The target is a bacterial BMC domain-containing protein.

Target sequence: MKPPISTLSPFADHSSGNSHLPCLGILECLGWTASLVALDAMAKGTNIRLIQAEWNDMLGSVVKIAGSVDEVEMALELGKAKAASFFPEDPNGNTIVRQISSPDPDALRAILSPDEYNALIEQPVVKQSGHPYSTSESSPMSSPSSLALGFIETQGFTAVFEAIDTACKSASVEVVGKEKLGGGYVTVVIRGDVAAVHAAIEAAKPKVEGLGKLIACHVIARPSQAALGLLPK

Starting binder sequence: SEREEFFAQVGAIRRQLKAHGGAITPETRALIDAAREAFGLELATVQHAKSEFLIFRSREDGDEYPLYLLLR

The predicted pose of the binder on its target:
């Protein structure tokens, strides 16, 4: 049994008469890369906190954020637009956003998922944020110690394996790991300086042709702490 | 904190943009210029699918910080 939500939760801080529960934001979309890139954009554009993310068996991912009503509203607007850019044929059909202001404490027990491991794909399917009350997110003026991230998402294992082999041979990048969704969807994440990651992604993209379907490619030059918190181990 | 200062400036810029339908008035430009200088950023407009974003782009590494959604 998972212990109750700790007092460090953004929704457990209501012990004084002057506190109120923050707003919950939910962004749900298809694909791992789209959801992570949307989260990165939300974290860079607004002062929200990541609570958790989870994946389902139907290629979906959901990202849960907390913040003020105004910050969550803006974050979800930005995140929806960013995620929609991954689906040019149907930009509005693959992303659902909803804010829940001052969520009911009992409802939160159902909304917030415990850790879960999916044995069929041998992968955790719930990612918790490291610290719910952390406000030490990167800003443009933070020390730029983080490396760029590259994402290649395919339908087809062979396609992503060929692409990542090419990426690693083409530039000085390292593999961070991979994330699987159902239906043969796999995202591989690479890391390196921004020029190397761009070069690796450009070399890898054409290698998918004939081996599978390219779902997404993306480079995040300086990933937010929220995005870093969701990376595969 | 630097993060809090950044989002305070971004919030002020957004309130002006929203009040003027996305138009950049002289007051909004002054706020943008202050943020540009304080954080090493440039203003840009980028299009992703059918959405158009006003963004700050870092001079150092080209990373994009969304500011305002001009078109949905």
């Amino acid at each position: 049994m998972k212990p109750p939500i700790s007092t460090l939760s953004p929704f457990a801080d209501h012990s004084s008469g002057n506190s109120h529960l923050p707003c919950l934001g939910i962004l749900e979309c298809l694909g791992w890369t789209a959801s992570l890139v949307a989260l990165d954009a939300m974290a860079k554009g607004t002062n929200i906190r990541l609570i958790q993310a989870e994946w389902n068996d139907m290629l979906g991912s959901v990202v849960k954020i907390a913040g003020s009503v105004d910050e969550v509203e803006m974050a979800l607007e930005l995140g929806k637009a960013k995620a929609a850019s991954f689906f040019p044929e149907d930009p509005n059909g693959n992303t659902i956003v909803r804010q829940i202001s001052s969520p009911d404490p009992d409802a939160l027990r159902a909304i917030l998922s415990p850790d879960e491991y999916n044995a069929l794909i041998e992968q955790p399917v719930v990612k918790q944020s490291g610290h719910p009350y952390s406000t030490s997110e990167s800003s443009p003026m933070s020390s730029p110690s983080s490396l760029a991230l590259g994402f290649i998402e395919t339908q087809g294992f062979t396609a992503v394996f060929e692409a990542i082999d090419t990426a690693c041979k083409s530039a000085s990048v390292e593999v961070v790991g991979k994330e699987k969704l159902g239906g043969g969807y796999v995202t591989v994440v690479i890391r390196g300086d921004v020029a190397a990651v761009h070069a690796a992604i450009e070399a890898a993209k054409p290698k998918v042709e004939g081996l599978g379907k390219l779902i997404a490619c993306h480079v995040i030059a300086r990933p937010s702490q929220a995005a870093l918190g969701l990376l595969p181990k | 904190s630097e993060r809090e200062e950044f989002f305070a400036q971004v919030g002020a810029i957004r309130r002006q943009l929203k009040a003027h339908g996305g138009a950049i008035t002289p007051e909004t430009r002054a706020l943008i210029d202050a943020a540009r200088e304080a954080f090493g950023l440039e203003l840009a407009t980028v299009q992703h699918a059918k959405s158009e974003f006003l963004i700050f782009r870092s001079r150092e590494d080209g990373d994009e910080y969304p500011l305002y959604l001009l078109l949905r």

All structures and binding outcomes here are computed predictions, not measurements.

The first candidate is E64D, on binder strand 3, and for this variant the predicted strength of binding shrinks. E64 only grazes target K44 and K82. Aspartate keeps the charge but is one methylene shorter, and it brushes K44 alone, while binder H48 loses its contact with target S85. Reach may matter here, though such faint contacts explain little. The starting design remains the baseline.

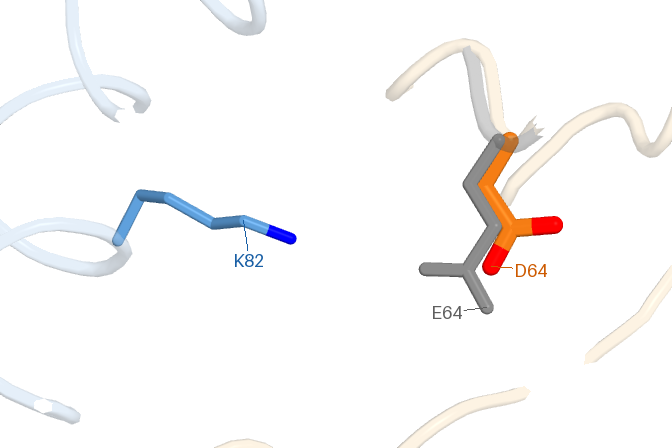
E64D is shown near target K82, with the old side chain in gray, the new one in orange and target residues in blue. Only one of the repeated predictions is pictured each time, with dashes for its possible hydrogen bonds; the description keeps to bonds found in a majority of the models.

Given F53R, on strand 2, predicted binding drops sharply. The phenylalanine lies against L78 and A81, a nonpolar patch on a target helix, and the arginine variant finds no reliable binding position. The likely problem is that a charged group is costly to bury where an aromatic ring fits comfortably.

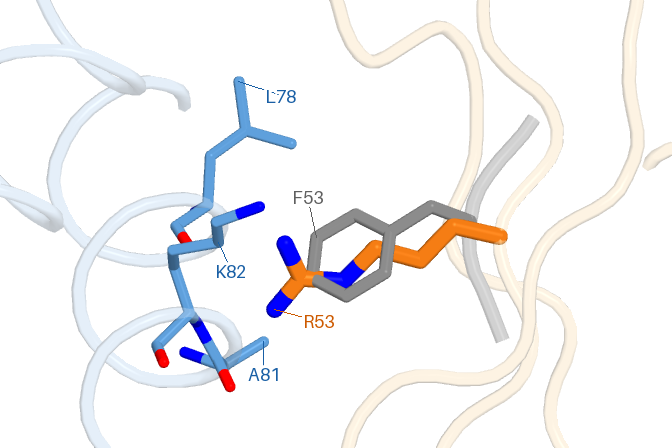
F53R is overlaid on the baseline pose beside target L78, A81 and K82.

D61Y is a large predicted loss for binding. In the baseline, this binder loop aspartate rests against target R222 and forms a salt bridge with it. Tyrosine removes the charge and adds a bulky ring, and either could be why no convincing complex emerges.

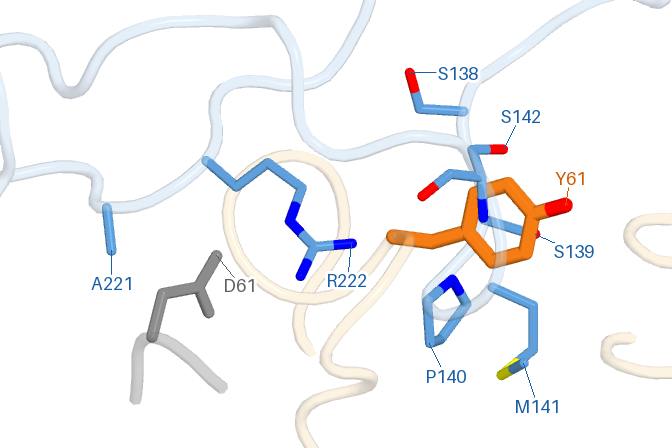
D61Y is placed on the baseline pose near target S138 through S142, A221 and R222.

With Y65G introduced on strand 3, modelled affinity falls steeply. The tyrosine sits against target K44 and P140, and without it the binder's placement is uncertain. Glycine offers no side chain to cover that surface and is a poor strand former, so both packing and local structure may suffer.

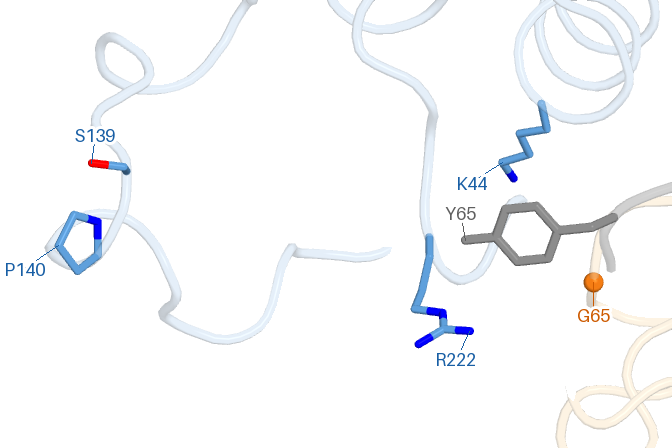
Y65G appears with target K44, S139, P140 and R222.

Engineered into the baseline together, R3E, F6L and H48Y greatly loosen predicted binding. On binder helix 1, R3 originally hydrogen bonds to target N47 and the S138 backbone, and F6 touches target P140. After the swaps the binder shifts: E3 lies against target S145, S146 and R222, L6 meets R222, and Y48 on strand 1 trades target S85 for L78, A81 and K82. Binder F7 also leaves target G45, T46 and N47. Displacing helix 1 is a plausible cause, but no single swap can be blamed.

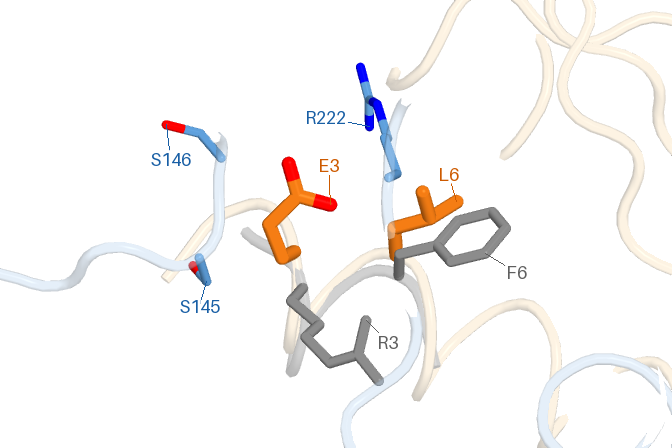
R3E and F6L are shown by target S145, S146 and R222, with the old binder laid onto the new pose.

For the variant carrying D61L, E64K and P66V, computed binding strength shrinks drastically, and no dependable pose remains. Leucine cannot make D61's salt bridge to target R222, and lysine puts a positive charge near target K44 and K82. Valine replaces a strand 3 proline that nestles against target A41, K44 and L78. Any of these could contribute.

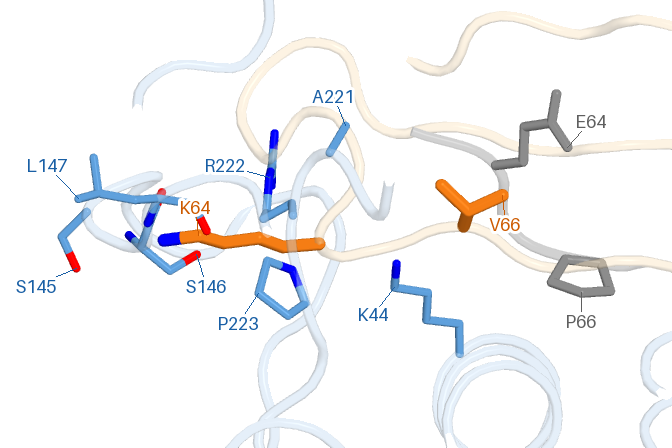
P66V and E64K are overlaid on the baseline pose near target K44, S145, S146 and R222.

Given E2K, R14L and R72Y, expected binding drops a long way, leaving the complex poorly defined. In the baseline, binder E2 hydrogen bonds to the target M141 backbone, binder R14 hydrogen bonds to the target G45 backbone and leans on M74, and the binder's terminal R72 pairs with target E77. Leucine cannot supply R14's hydrogen bond, nor tyrosine R72's salt bridge, so the cost may come from losing several polar anchors at once.

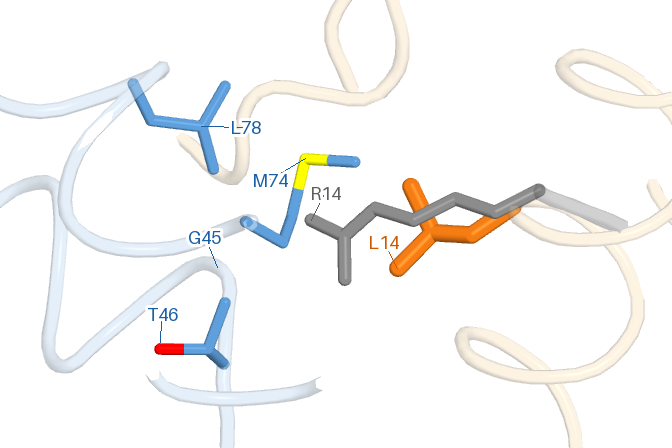
R14L is placed on the baseline pose among target G45, T46, M74 and L78.

The combination of F7L, H48Y and D63N is a predicted gain for binding, and it becomes the baseline. Where H48 touches target S85, the larger Y48 spreads over L78, A81 and K82, whose nonpolar carbons suit an aromatic ring. The other swaps give up contacts. F7 spans target K44 through N47, but L7 reaches only N47. D63 has a salt bridge to target K44 and touches A221 and R222, whereas N63 merely skims K44.

The binder also repositions. Its R14 and K18 gain salt bridges to target E71 and E73, respectively, and its A49 meets target A84. Meanwhile binder R3 loses its hydrogen bond to target N47, and binder F6 and F39 leave target P140 and M141. Fuller engagement of the target helix seems to outweigh those losses, although the credit belongs to the swaps as a set.

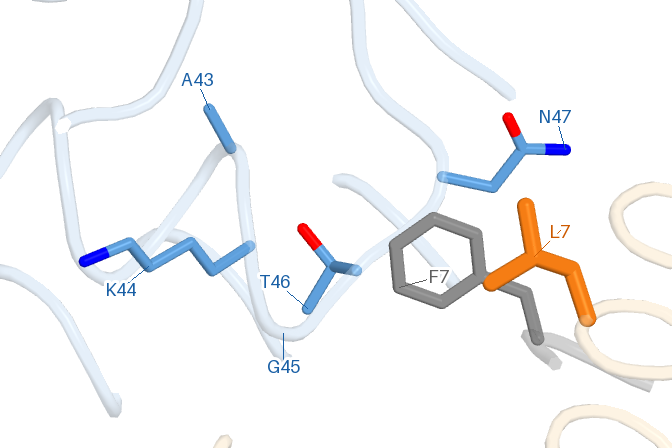
F7L is shown alongside target A43, K44, G45, T46 and N47.

With R14G, Y48E and E64H introduced, predicted affinity falls far below the new baseline, and the binder has no settled placement. Glycine removes the side chain that links helix 1 to target G45, E71 and M74, while glutamate puts a charge where Y48 covers target L78 and A81. These look more damaging than replacing E64, which hardly reaches target G45, but the effects are not separated.

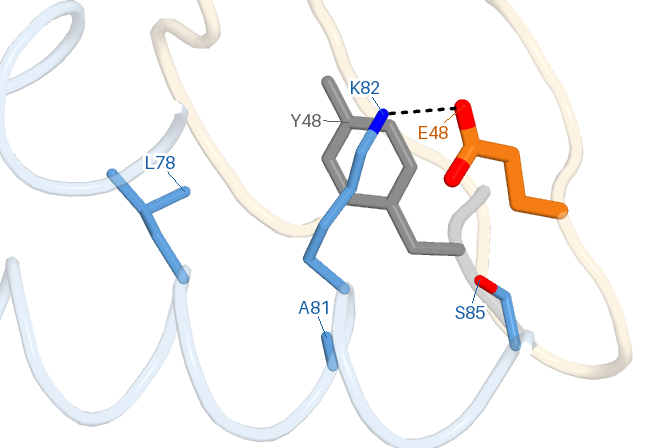
Y48E appears with target L78, A81, K82 and S85.

Built into the baseline, R3V, A49L and D61Q severely loosen modelled binding. Binder R3 has no consistent partner at this stage, while the loop residues A49 and D61 touch target A84 and R222, respectively. The variant yields no trustworthy pose, and these modest contacts do not readily explain so large a loss.

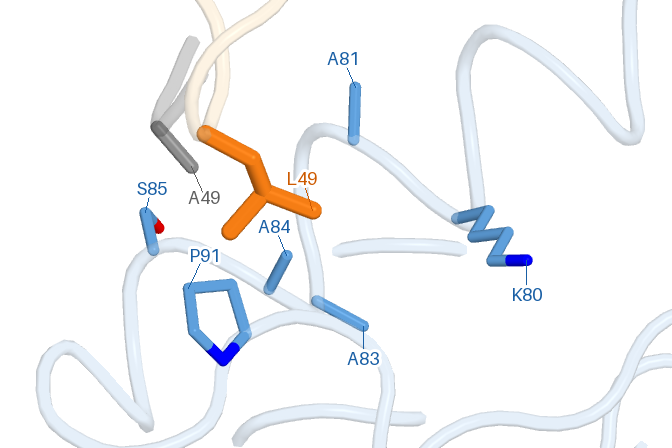
A49L is overlaid on the baseline pose near target A81, A84, S85 and P91.

For the R14E variant, the expected strength of binding shrinks dramatically, with no clear binding arrangement. This isolates a helix 1 arginine that donates a hydrogen bond to the target G45 backbone, pairs with E71 and lies along M74. Glutamate cannot donate that bond and would repel E71. Position 14 therefore appears to need a long, positive hydrogen bond donor, which also fits the losses in the candidates containing R14L and R14G.

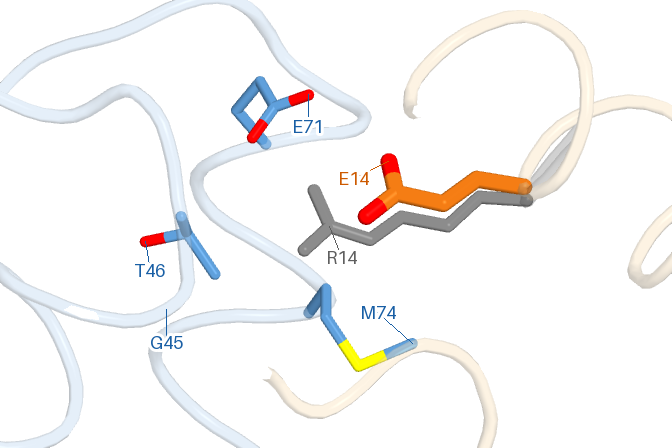
R14E is placed on the baseline pose beside target G45, T46, E71 and M74.

Given Y48R, L67Y and R72H, computed binding drops heavily, and the binder cannot be placed reliably. Arginine brings charge to the largely nonpolar site that Y48 occupies on target L78, A81 and K82. Histidine, short and mostly neutral, is a poor substitute in R72's salt bridge to target E77. Binder L67 only grazes target M74, so the tyrosine's role there is hard to judge.

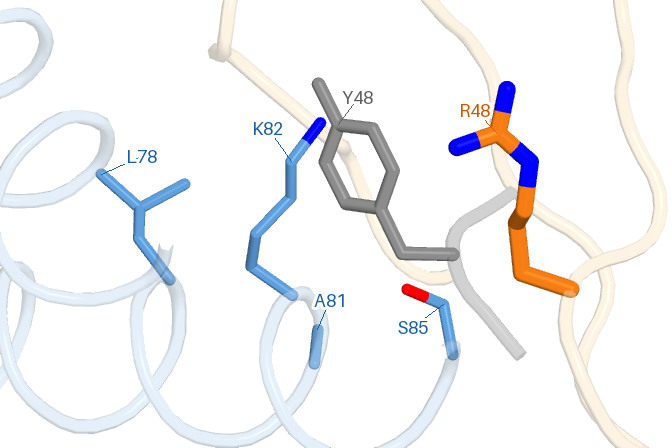
Y48R is shown with target L78, A81, K82 and S85.

Y65H is a major loss for predicted binding. In this baseline the tyrosine lies over target K44 and G45, and the histidine variant gives no well-defined complex. Histidine keeps a ring, but a smaller and more polar one. Together with Y65G, this suggests that the site needs a broad aromatic face against the lysine's carbon chain and the exposed backbone at the glycine.

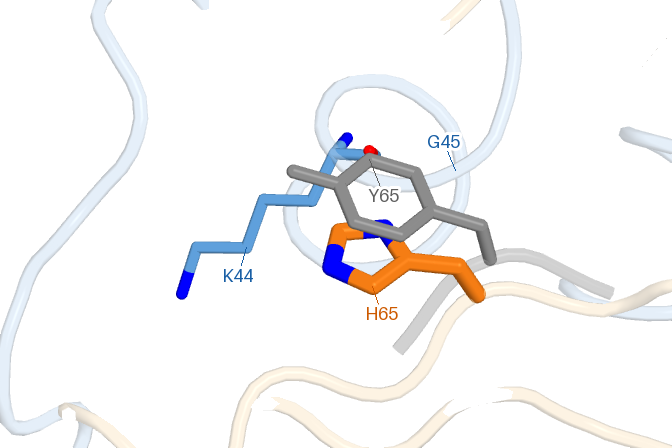
Y65H appears beside target K44 and G45.

With D61W, E64S and P66F introduced, modelled affinity plunges and no credible pose is found. Binder P66 now fits among target G45, M74 and L78, where phenylalanine may be too large. Tryptophan also adds considerable bulk at D61's contact with target R222, and serine replaces a glutamate that just brushes target G45. Crowding is a reasonable guess, but there is no reliable structure to confirm it.

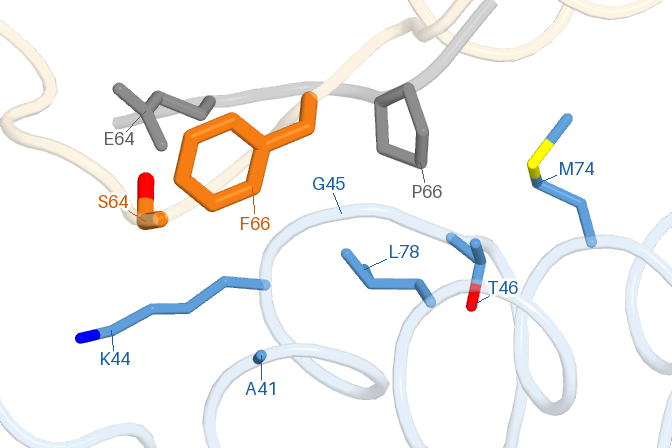
P66F and E64S are overlaid on the baseline pose near target K44, G45, M74 and L78.

Engineered into the baseline, L69F greatly loosens predicted binding. This strand 3 leucine rests against target E77, whereas phenylalanine, despite being larger, scarcely touches it. The branched aliphatic shape probably fits here in a way that a rigid, flat ring cannot.

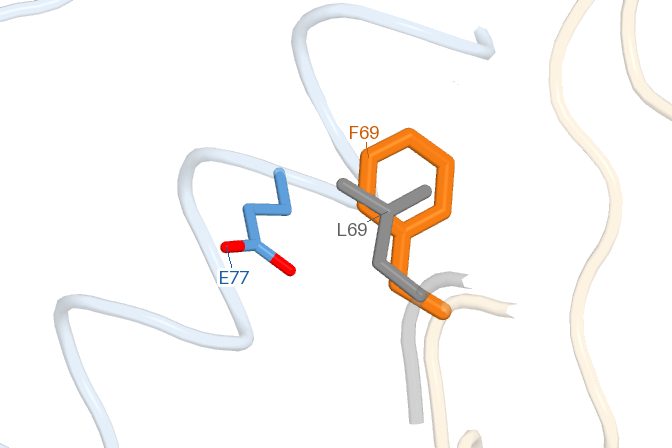
L69F is shown next to target E77.

For the variant with Y48W, A49W and D61N, computed binding strength shrinks substantially. W48 keeps target L78 and K82 but loses A81. W49 extends from target A84 to S85 and P88, and N61 makes a backbone hydrogen bond with target R222 in place of D61's packing. The wider coverage at position 49 does not rescue the design. A poorer fit at 48 or the missing charge at 61 might be responsible, but the contacts leave this open.

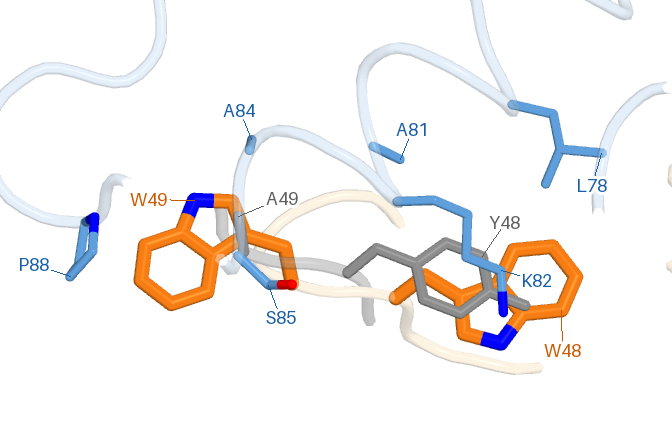
A49W and Y48W appear with target L78, A81, K82, A84, S85 and P88.

Given Y48E, A49P and P66F, predicted binding drops sharply, and the binder's position becomes uncertain. Glutamate removes the ring that covers target L78, A81 and K82, proline constrains the binder loop facing target A84, and phenylalanine may crowd target G45, M74 and L78. Y48E and P66F each recur from earlier losing combinations, though neither is tested alone.

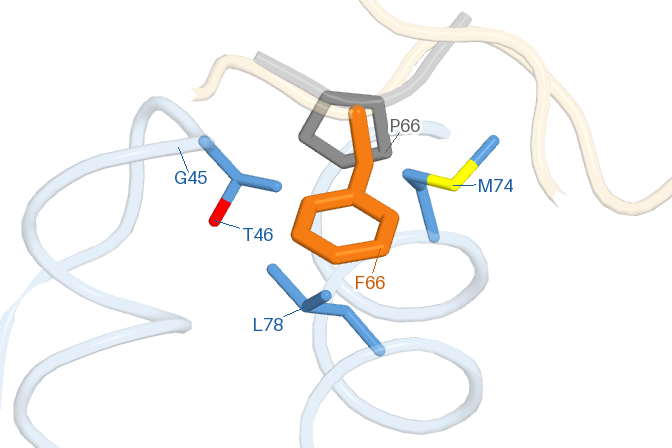
P66F is placed on the baseline pose among target G45, T46, M74 and L78.

L7F is a gain for predicted binding and is carried forward. Leucine touches only target N47, while the restored phenylalanine covers G45, T46 and N47, and binder R3 regains its hydrogen bond to N47. The flat ring seems to seat helix 1 better against this target loop. This also suggests that the earlier triple swap succeeds in spite of F7L, which is why it can pay to revert parts of a winning combination.

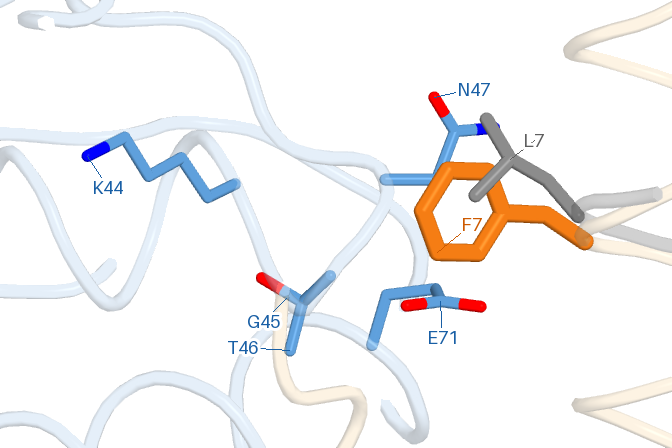
L7F is shown with target K44, G45, T46, N47 and E71.

That candidate is the best design overall: SEREEFFAQVGAIRRQLKAHGGAITPETRALIDAAREAFGLELATVQYAKSEFLIFRSREDGNEYPLYLLLR

It differs from the start only by H48Y and D63N, and it is predicted to bind far better, with a confidently modelled interface. Y48's new packing is an appealing explanation, but neither swap is tested alone, and H48Y also appears in a losing candidate with R3E and F6L.

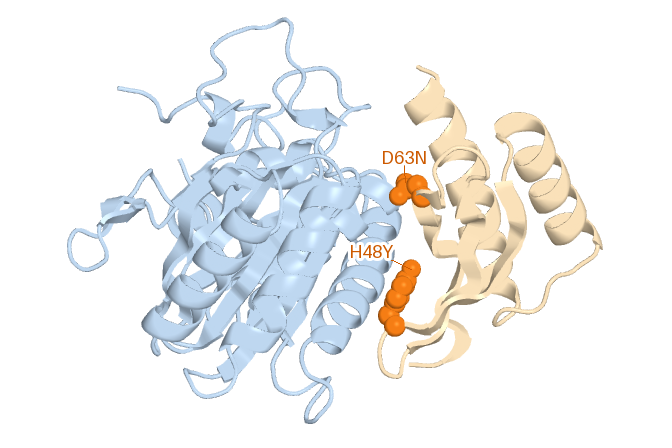
The whole final complex shows the target in pale blue, the binder in pale orange, and the H48Y and D63N side chains as orange spheres.

For this target, the predictions favor a binder that covers the helix face from M74 to S85 with well-fitted, mostly nonpolar side chains. That means aromatics at binder Y48 and F53 over target L78 and A81, a compact P66 near target M74, leucine at 69 against target E77, and probably a small residue at 49. They also favor broad rings at binder F7 and Y65 over the target stretch from K44 to N47.

Around that core, the favored polar contacts run from binder R14 to target E71 and the G45 backbone, K18 to target E73, R72 to target E77, and R3 to target N47. Aspartate stays at binder position 61 near target R222, and asparagine at 63 accompanies Y48. The single swaps argue most clearly against charge at binder position 53, charge reversal at 14, smaller side chains at 7, 64 or 65, and aromatic bulk at 61 or 69. Charge at 48 and extra bulk at 49 or 66 also look unfavorable, though that evidence comes only from combinations.